Reading a nanobody interface with YhbY, swap by swap

The starting design is a nanobody that lays its CDR3 loop along a strand of YhbY, a ribosome assembly RNA-binding protein from Bacillota. Every structure and binding change described here comes from computation, and none has been observed experimentally.

Target sequence: MLKGNQKRYLKGLANGISQRYLLGKGEIDEAFLKQIDAALEAKELIKVGLLPSCSLTSKEAGSVLAEKTGAELVQTIGKVAVLYRKSSKLPKIVLPE

Starting nanobody: QVQLQESGGGLVQPGGSLRLSCAASGDTSNIYAMGWYRQAPGHQRELVAVKTSDGTTIYTESVKGRFTISRDNARKMVYLQMNSLKPEDTAVYYCNALKIRRRGGILIGYDYWGQGTQVTVSS

The two are predicted to dock like this:
Amino acid sequence: MLKGNQKRYLKGLANGISQRYLLGKGEIDEAFLKQIDAALEAKELIKVGLLPSCSLTSKEAGSVLAEKTGAELVQTIGKVAVLYRKSSKLPKIVLPE
Amino acid sequence: QVQLQESGGGLVQPGGSLRLSCAASGDTSNIYAMGWYRQAPGHQRELVAVKTSDGTTIYTESVKGRFTISRDNARKMVYLQMNSLKPEDTAVYYCNALKIRRRGGILIGYDYWGQGTQVTVSS
Repeated sequence: MLKGNQKRYLKGLANGISQRYLLGKGEIDEAFLKQIDAALEAKELIKVGLLPSCSLTSKEAGSVLAEKTGAELVQTIGKVAVLYRKSSKLPKIVLPE
Repeated sequence: QVQLQESGGGLVQPGGSLRLSCAASGDTSNIYAMGWYRQAPGHQRELVAVKTSDGTTIYTESVKGRFTISRDNARKMVYLQMNSLKPEDTAVYYCNALKIRRRGGILIGYDYWGQGTQVTVSS
């Protein structure tokens, strides 16, 4: 799906993102998925951070979220997963070829 | 908006010690966590240590036993005592504050960063 240079580009953009959607003690439920889906449609590139109370690793949570939302898991760093999905209505990020 | 100012970086020999300080100013309400990240040239920024307002402390494995994070919530300060420093600890160290806000039953975190302070460990 994403080429290696496209992942590198997205990792660079992610460094400028200060907002993370936080996942805590609860499981990834329908309400959380709805918020992540809306965030992906609006912003295309988002961070999901795991609170210490979360039993999942960032790779586990990122993989589930990517699968259930049709997103790409760009990166995991510590307790953060970076997700990308092209907006269906108004794409904003232009990936390198 | 939170401003973070680091201090205490410098040049030190292997085995030496440094103490980093970070002061938070501006809108410091709802700071859930403060901590330290570091970035060496050519590497991704990595977590070093974080301390939450409820007392939870996390260290990256490579610094456990050598570094100690402490936090003064009343003064909005966070500190990193770095002992037994190694050349591998050479990096720019960034103070981080994480504010959280509840929105529609979900928590949103906002990261604030300092400008960084250089730590160099070499003989």

Residues are numbered sequentially along each chain, without an antibody numbering scheme. In CDR3, L107, G109 and D111 make backbone-to-backbone hydrogen bonds with the target's L22, R20 and S18, respectively, and D111 also forms a salt bridge with R20. The binder's I108 rests against the target's Q19 and Y21. Nearby, Y32 of CDR1 meets the target's L51, while T52, T56 and I58 of CDR2 gather around the target's P52.

Each variant is built on the baseline, the best design so far, and compared with it. Swap positions always refer to the binder.

1. What happens with G to F at position 109, in CDR3? Prediction: binding is much weaker. Glycine's backbone hydrogen-bonds to the target's R20, whereas the phenylalanine variant has no reliable pose. A bulky ring may not fit where the two backbones run so close.

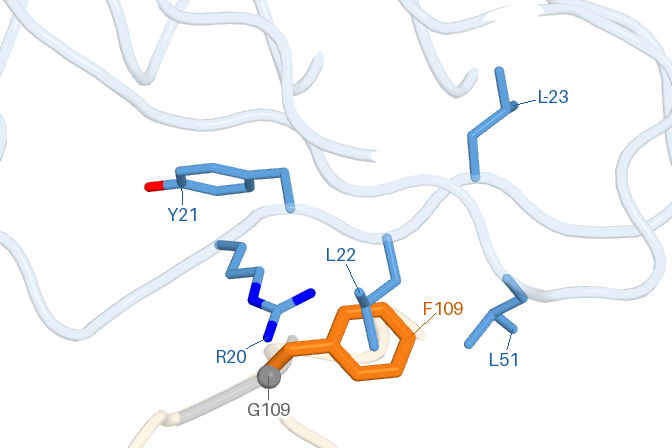
G to F at position 109, overlaid on the baseline pose near the target's R20, Y21 and L22, with the old side chain gray, the new one orange and target residues blue. In every panel, a dashed line is a polar contact in that particular model; some don't hold up in repeat predictions, and the text doesn't count them.

2. How does the design fare with I to V at position 58, L to Y at position 98 and I to T at position 106? Prediction: the calculation strongly disfavors the trio. The original residues touch the target's P52, R20 and the F32/Q35 pair, respectively, and the variant cannot be placed with confidence. Two swaps trim hydrophobic surface and one adds bulk, but their effects cannot be separated.

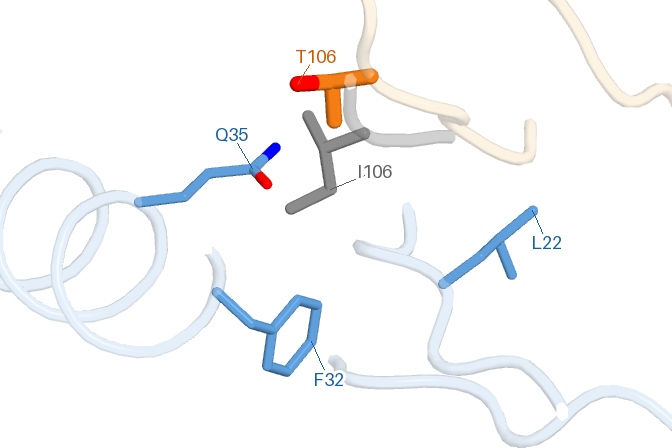
I to T at position 106, with the target's L22, F32 and Q35.

3. What about I to R at position 58 alone, in CDR2? Prediction: this variant is inferior by the score. Isoleucine lies against the target's P52, and with arginine the pose becomes uncertain. A flexible, charged side chain is probably a poor partner for the nonpolar proline ring.

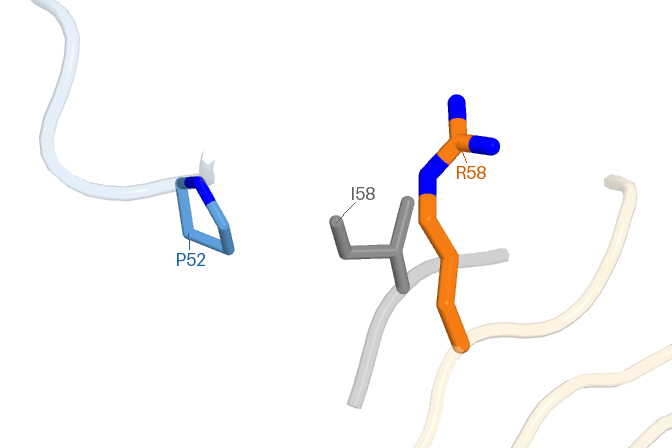
I to R at position 58, beside the target's P52.

4. What comes of D to N at position 54, L to N at position 98 and I to Y at position 100? Prediction: binding is stronger, and all three swaps enter the baseline. Where D54 has no steady contact, N54 rests on the target's P52 and hydrogen-bonds to its backbone. N98 replaces leucine's packing on the target's R20 with a hydrogen bond, while Y100 only grazes L22 and L51, in place of isoleucine's packing on L22.

Elsewhere, the binder's Y32 gains contact with the target's L22 and P52, and framework L47 reaches I77. The binder's T56 and I58 leave P52, and I106 leaves the target's F32. The new hydrogen bonds may help, but no single swap can take the credit.

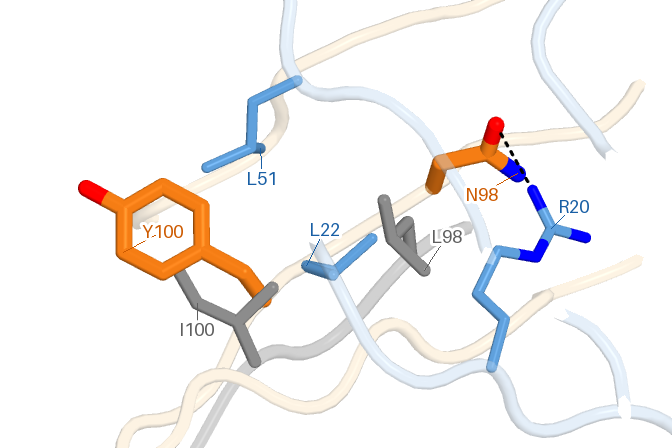
I to Y at position 100 and L to N at position 98, with the target's R20, L22 and L51.

5. How does G to N at position 109 compare? Prediction: the swap is expected to weaken binding sharply. No dependable pose remains to show the backbone bond to the target's R20. Asparagine is smaller than phenylalanine and polar, so the difficulty seems to go beyond large hydrophobic rings.

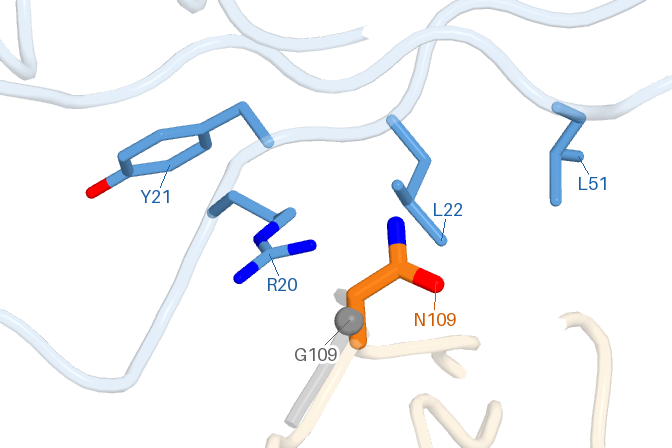
G to N at position 109, overlaid on the baseline pose near the target's R20, Y21 and L22.

6. What follows from N to Q at position 54, I to P at position 106 and Y to S at position 110? Prediction: the combination is far inferior by the score. In the baseline, N54 bonds to the target's P52, I106 touches Y21 and Q35, and Y110 lies on Q19. The variant has no clear placement. Glutamine's extra length or proline's rigid backbone could be responsible, though neither is tested alone.

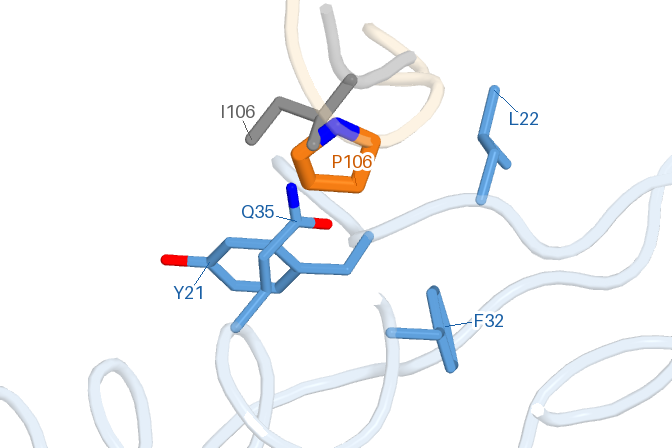
I to P at position 106, overlaid on the baseline pose near the target's Y21, F32 and Q35.

7. And G to W at position 109? Prediction: binding is far weaker. Glycine's pairing with the target's R20 gives way to an unresolved pose. Tryptophan is the largest side chain, and it plausibly keeps the backbones apart.

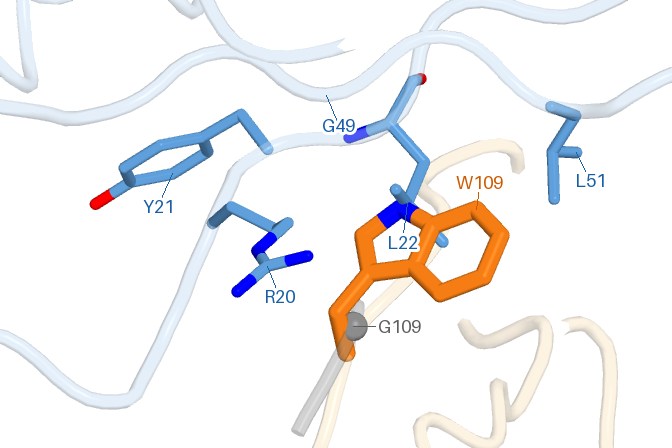
G to W at position 109, overlaid on the baseline pose near the target's R20, L22 and L51.

8. What is the effect of N to G at position 30, T to L at position 52 and Y to S at position 110? Prediction: the calculation favors this variant, which becomes the baseline. Position 30, in CDR1, has no steady target contact either way. L52 keeps threonine's contact with the target's P52 and also reaches K79, while S110 hydrogen-bonds to the target's Q19 where tyrosine packs. The binder's I108 gains contact with Q19, but N54 and N98 lose their hydrogen bonds.

Leucine's longer nonpolar reach may contribute, although it is not isolated. Serine at 110 also appears in variant 6, so it does not decide the outcome alone.

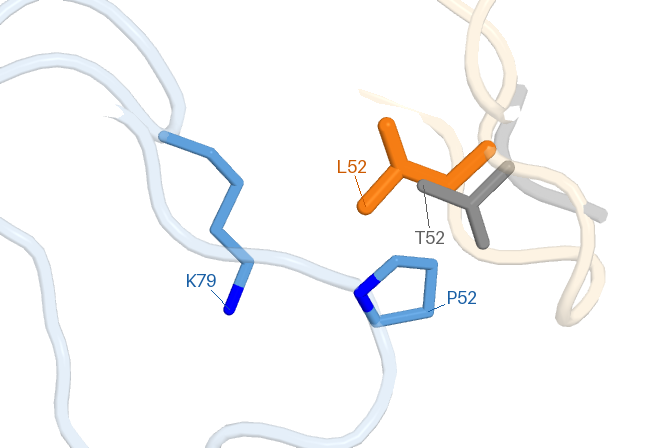
T to L at position 52, with the target's P52 and K79.

9. Where do Y to I at position 32, N to Y at position 54 and R to N at position 103 lead? Prediction: together they are expected to weaken binding greatly. The binder's Y32 now hydrogen-bonds to the target's R20 and packs against L22, L51 and P52. N54 also touches P52, while R103 has no steady partner. The variant yields no trustworthy pose, and losing the well-connected tyrosine is one possible cause.

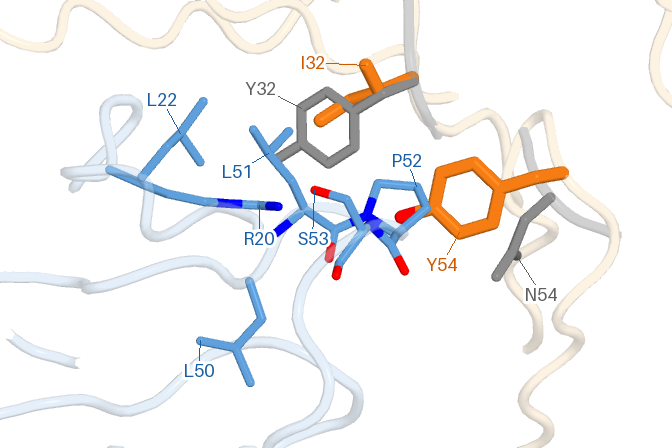
Y to I at position 32 and N to Y at position 54, overlaid on the baseline pose near the target's R20, L22, L51 and P52.

10. What does Y to V at position 32 do by itself? Prediction: it is heavily disfavored by the calculation, and the pose is uncertain. Valine is hydrophobic, but it is short and has no hydroxyl. It probably cannot span the target's L22, L51 and P52, and its side chain cannot hydrogen-bond to R20.

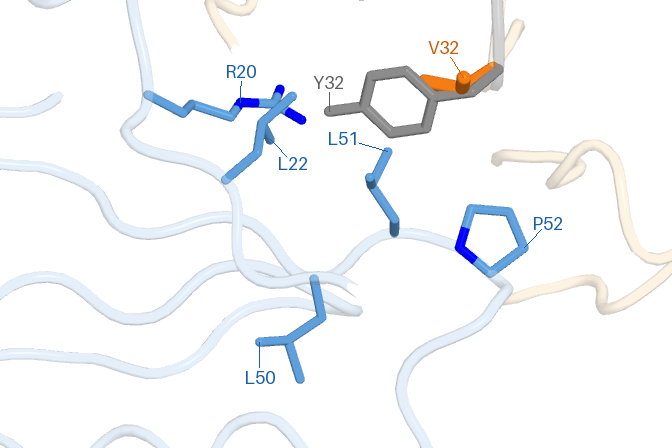
Y to V at position 32, overlaid on the baseline pose near the target's R20, L22, L51 and P52.

11. How does I to V at position 108, in CDR3, turn out? Prediction: binding is much weaker. Isoleucine touches both Q19 and Y21 on the target strand, whereas valine keeps only Q19. The two differ by a single carbon, which suggests that reaching the Y21 ring matters a great deal.

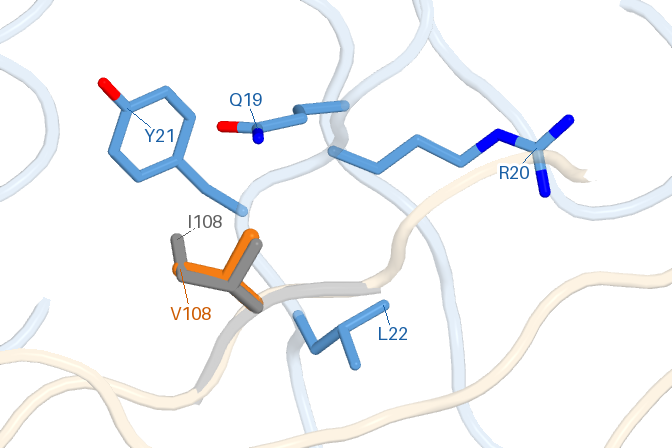
I to V at position 108, with the target's Q19, R20 and Y21.

12. What about Y to E at position 32? Prediction: the variant is far inferior by the score. Glutamate could in principle pair with the target's R20, as tyrosine does, but no convincing pose emerges. It likely sacrifices the ring's packing and puts a charge beside the target's nonpolar L22, L51 and P52.

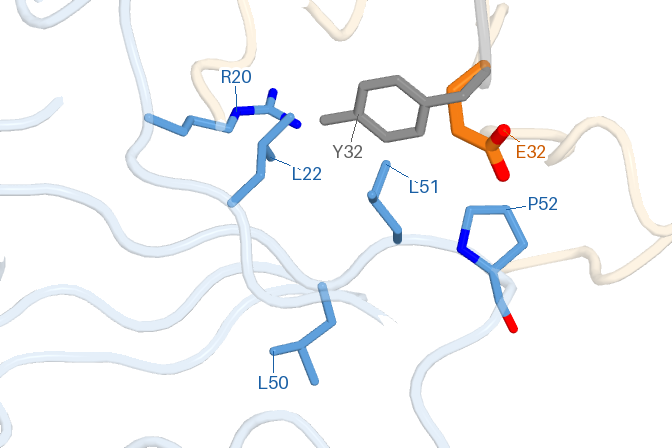
Y to E at position 32, overlaid on the baseline pose near the target's R20, L22, L51 and P52.

13. What results from N to K at position 54, in CDR2? Prediction: the calculation disfavors it by a wide margin. Asparagine sits against the target's P52, while the lysine variant has no settled placement. Length or charge may be at fault, but the contacts do not say which.

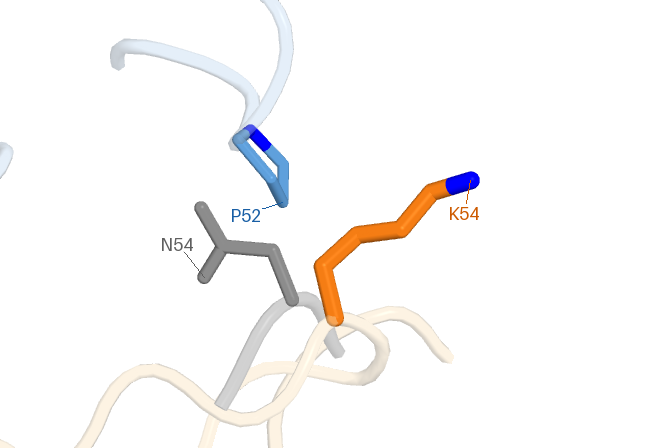
N to K at position 54, beside the target's P52.

14. How does the design respond to L to Y at position 52? Prediction: the swap is expected to strengthen binding, and it joins the baseline. Both side chains pack against the target's P52 and K79, so the contacts alone do not explain the gain. A broad ring may cover the proline and the nonpolar stem of the lysine more fully.

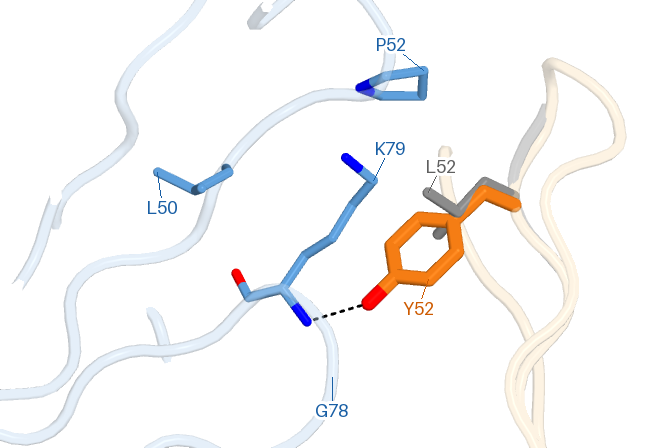
L to Y at position 52, with the target's P52, G78 and K79.

15. What happens with G to A at position 109? Prediction: binding is far weaker. Adding just a methyl group at the residue paired with the target's R20 leaves the pose in doubt. Either there is no room for a side chain, or the loop needs a backbone shape that glycine adopts most easily.

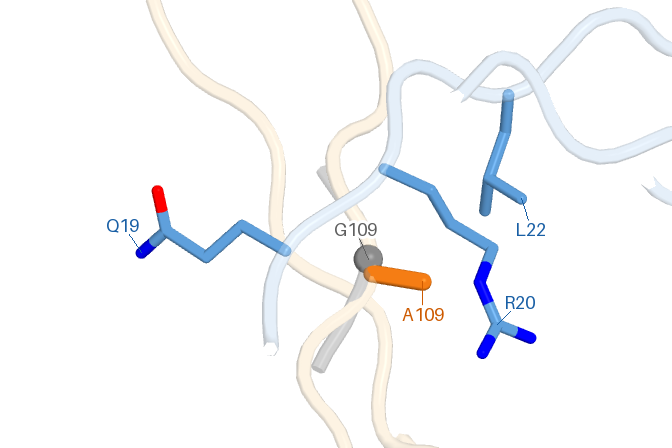
G to A at position 109, with the target's Q19, R20 and L22.

16. And Y to K at position 52? Prediction: this swap is markedly inferior by the score. Tyrosine covers the target's P52 and K79, whereas lysine gives no reliable arrangement. It removes the ring and may bring a positive charge close to that of K79.

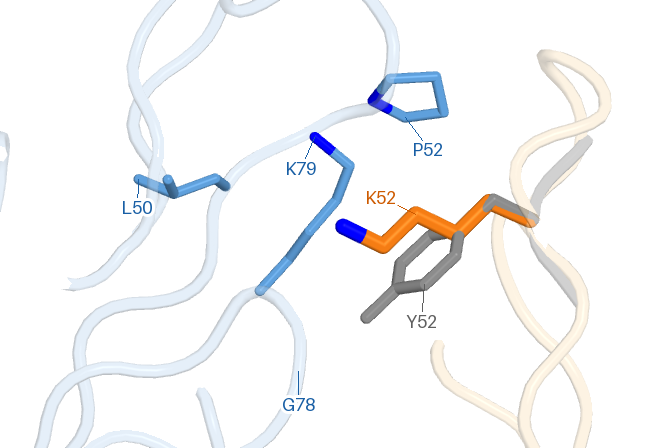
Y to K at position 52, overlaid on the baseline pose near the target's P52, G78 and K79.

17. What does I to Y at position 58 bring? Prediction: the calculation favors it, and Y58 is carried forward. In this baseline, isoleucine touches only the target's G78, while tyrosine covers both I77 and G78. A flat ring probably suits the exposed backbone at glycine and the hydrophobic isoleucine beside it.

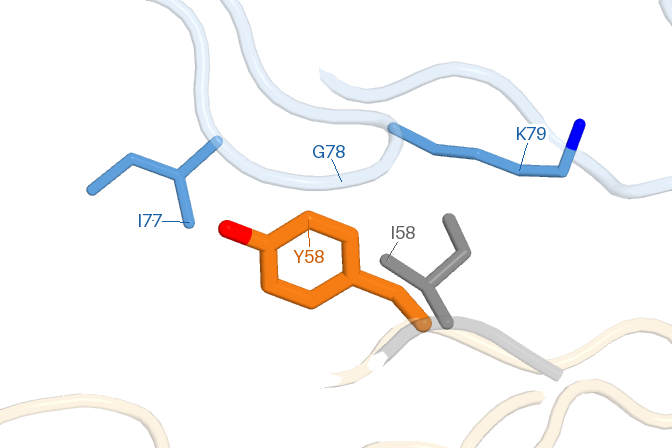
I to Y at position 58, with the target's I77, G78 and K79.

18. How does G to A at position 109 fare with Y58 in place? Prediction: binding is again much weaker. The model offers no dependable pose in which to find the bond to the target's R20. Added packing in CDR2 apparently cannot make up for disturbing this part of CDR3.

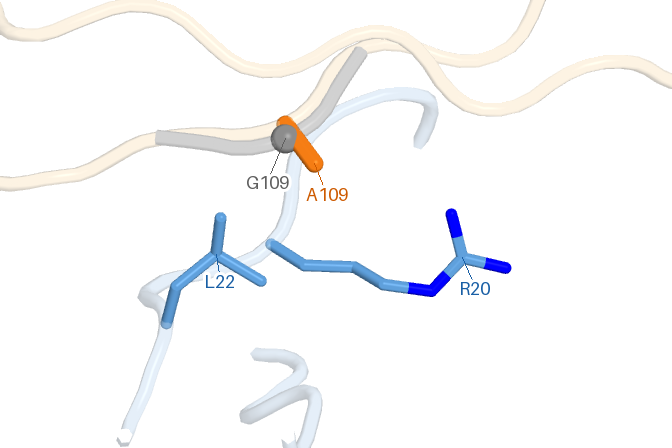
G to A at position 109, with the target's R20 and L22.

19. What comes of Y to A at position 52, Y to D at position 58 and Y to E at position 100? Prediction: the set is expected to weaken binding substantially. Y52 now packs on the target's K79 and hydrogen-bonds to its backbone, whereas A52 touches only P52. D58 loses the target's I77 and just brushes G78, and E100, like Y100, only skims L22 and L51. Framework R45 also loses its backbone hydrogen bond to the target's N15. Removing the two CDR2 rings is a likely cause, although the swaps are not separated.

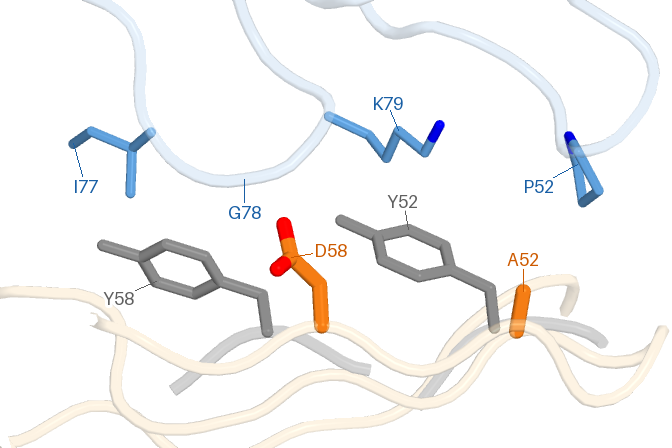
Y to A at position 52 and Y to D at position 58, with the target's P52, I77, G78 and K79.

The best design overall is variant 17, which carries G30, Y52, N54, Y58, N98, Y100 and S110. Its predicted binding is far stronger than that of the start, and its interface is modelled with confidence.

Final nanobody: QVQLQESGGGLVQPGGSLRLSCAASGDTSGIYAMGWYRQAPGHQRELVAVKYSNGTTYYTESVKGRFTISRDNARKMVYLQMNSLKPEDTAVYYCNANKYRRRGGILIGSDYWGQGTQVTVSS

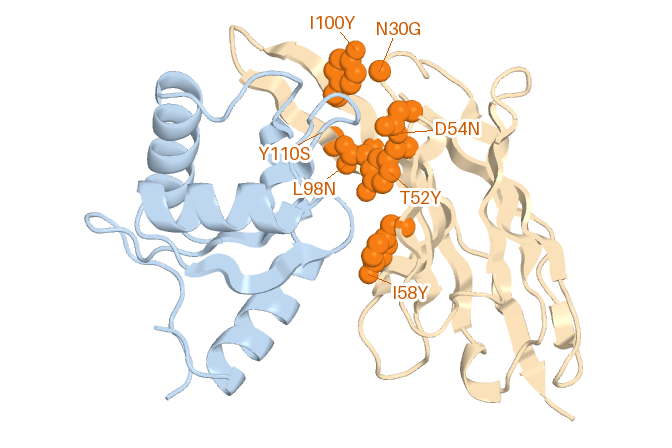
The whole final complex, with the target pale blue, the binder pale orange and side chains that differ from the start as orange spheres.

Against this target, the predictions favor a CDR3 that pairs backbone to backbone with S18, R20 and L22 through the binder's L107, G109 and D111. They favor glycine at 109, where every replacement tried is heavily penalized, and isoleucine over valine at 108, to reach the target's Y21. In CDR1 they favor tyrosine at 32, which combines packing on the target's L22, L51 and P52 with a hydrogen bond to R20.

In CDR2, the calculations prefer tyrosines at 52 and 58 to cover the target's I77, G78 and K79, with a compact asparagine at 54 beside P52. The salt bridge from D111 to the target's R20 and the framework contacts, Q44 and R45 with the target's N15 and L47 with its I77, support the modelled pose but are not tested by swaps. The changes to avoid, by these predictions, are adding any side chain at 109, shortening 108, replacing the ring at 32 with a small or acidic residue, and placing positive charge at 52, 54 or 58.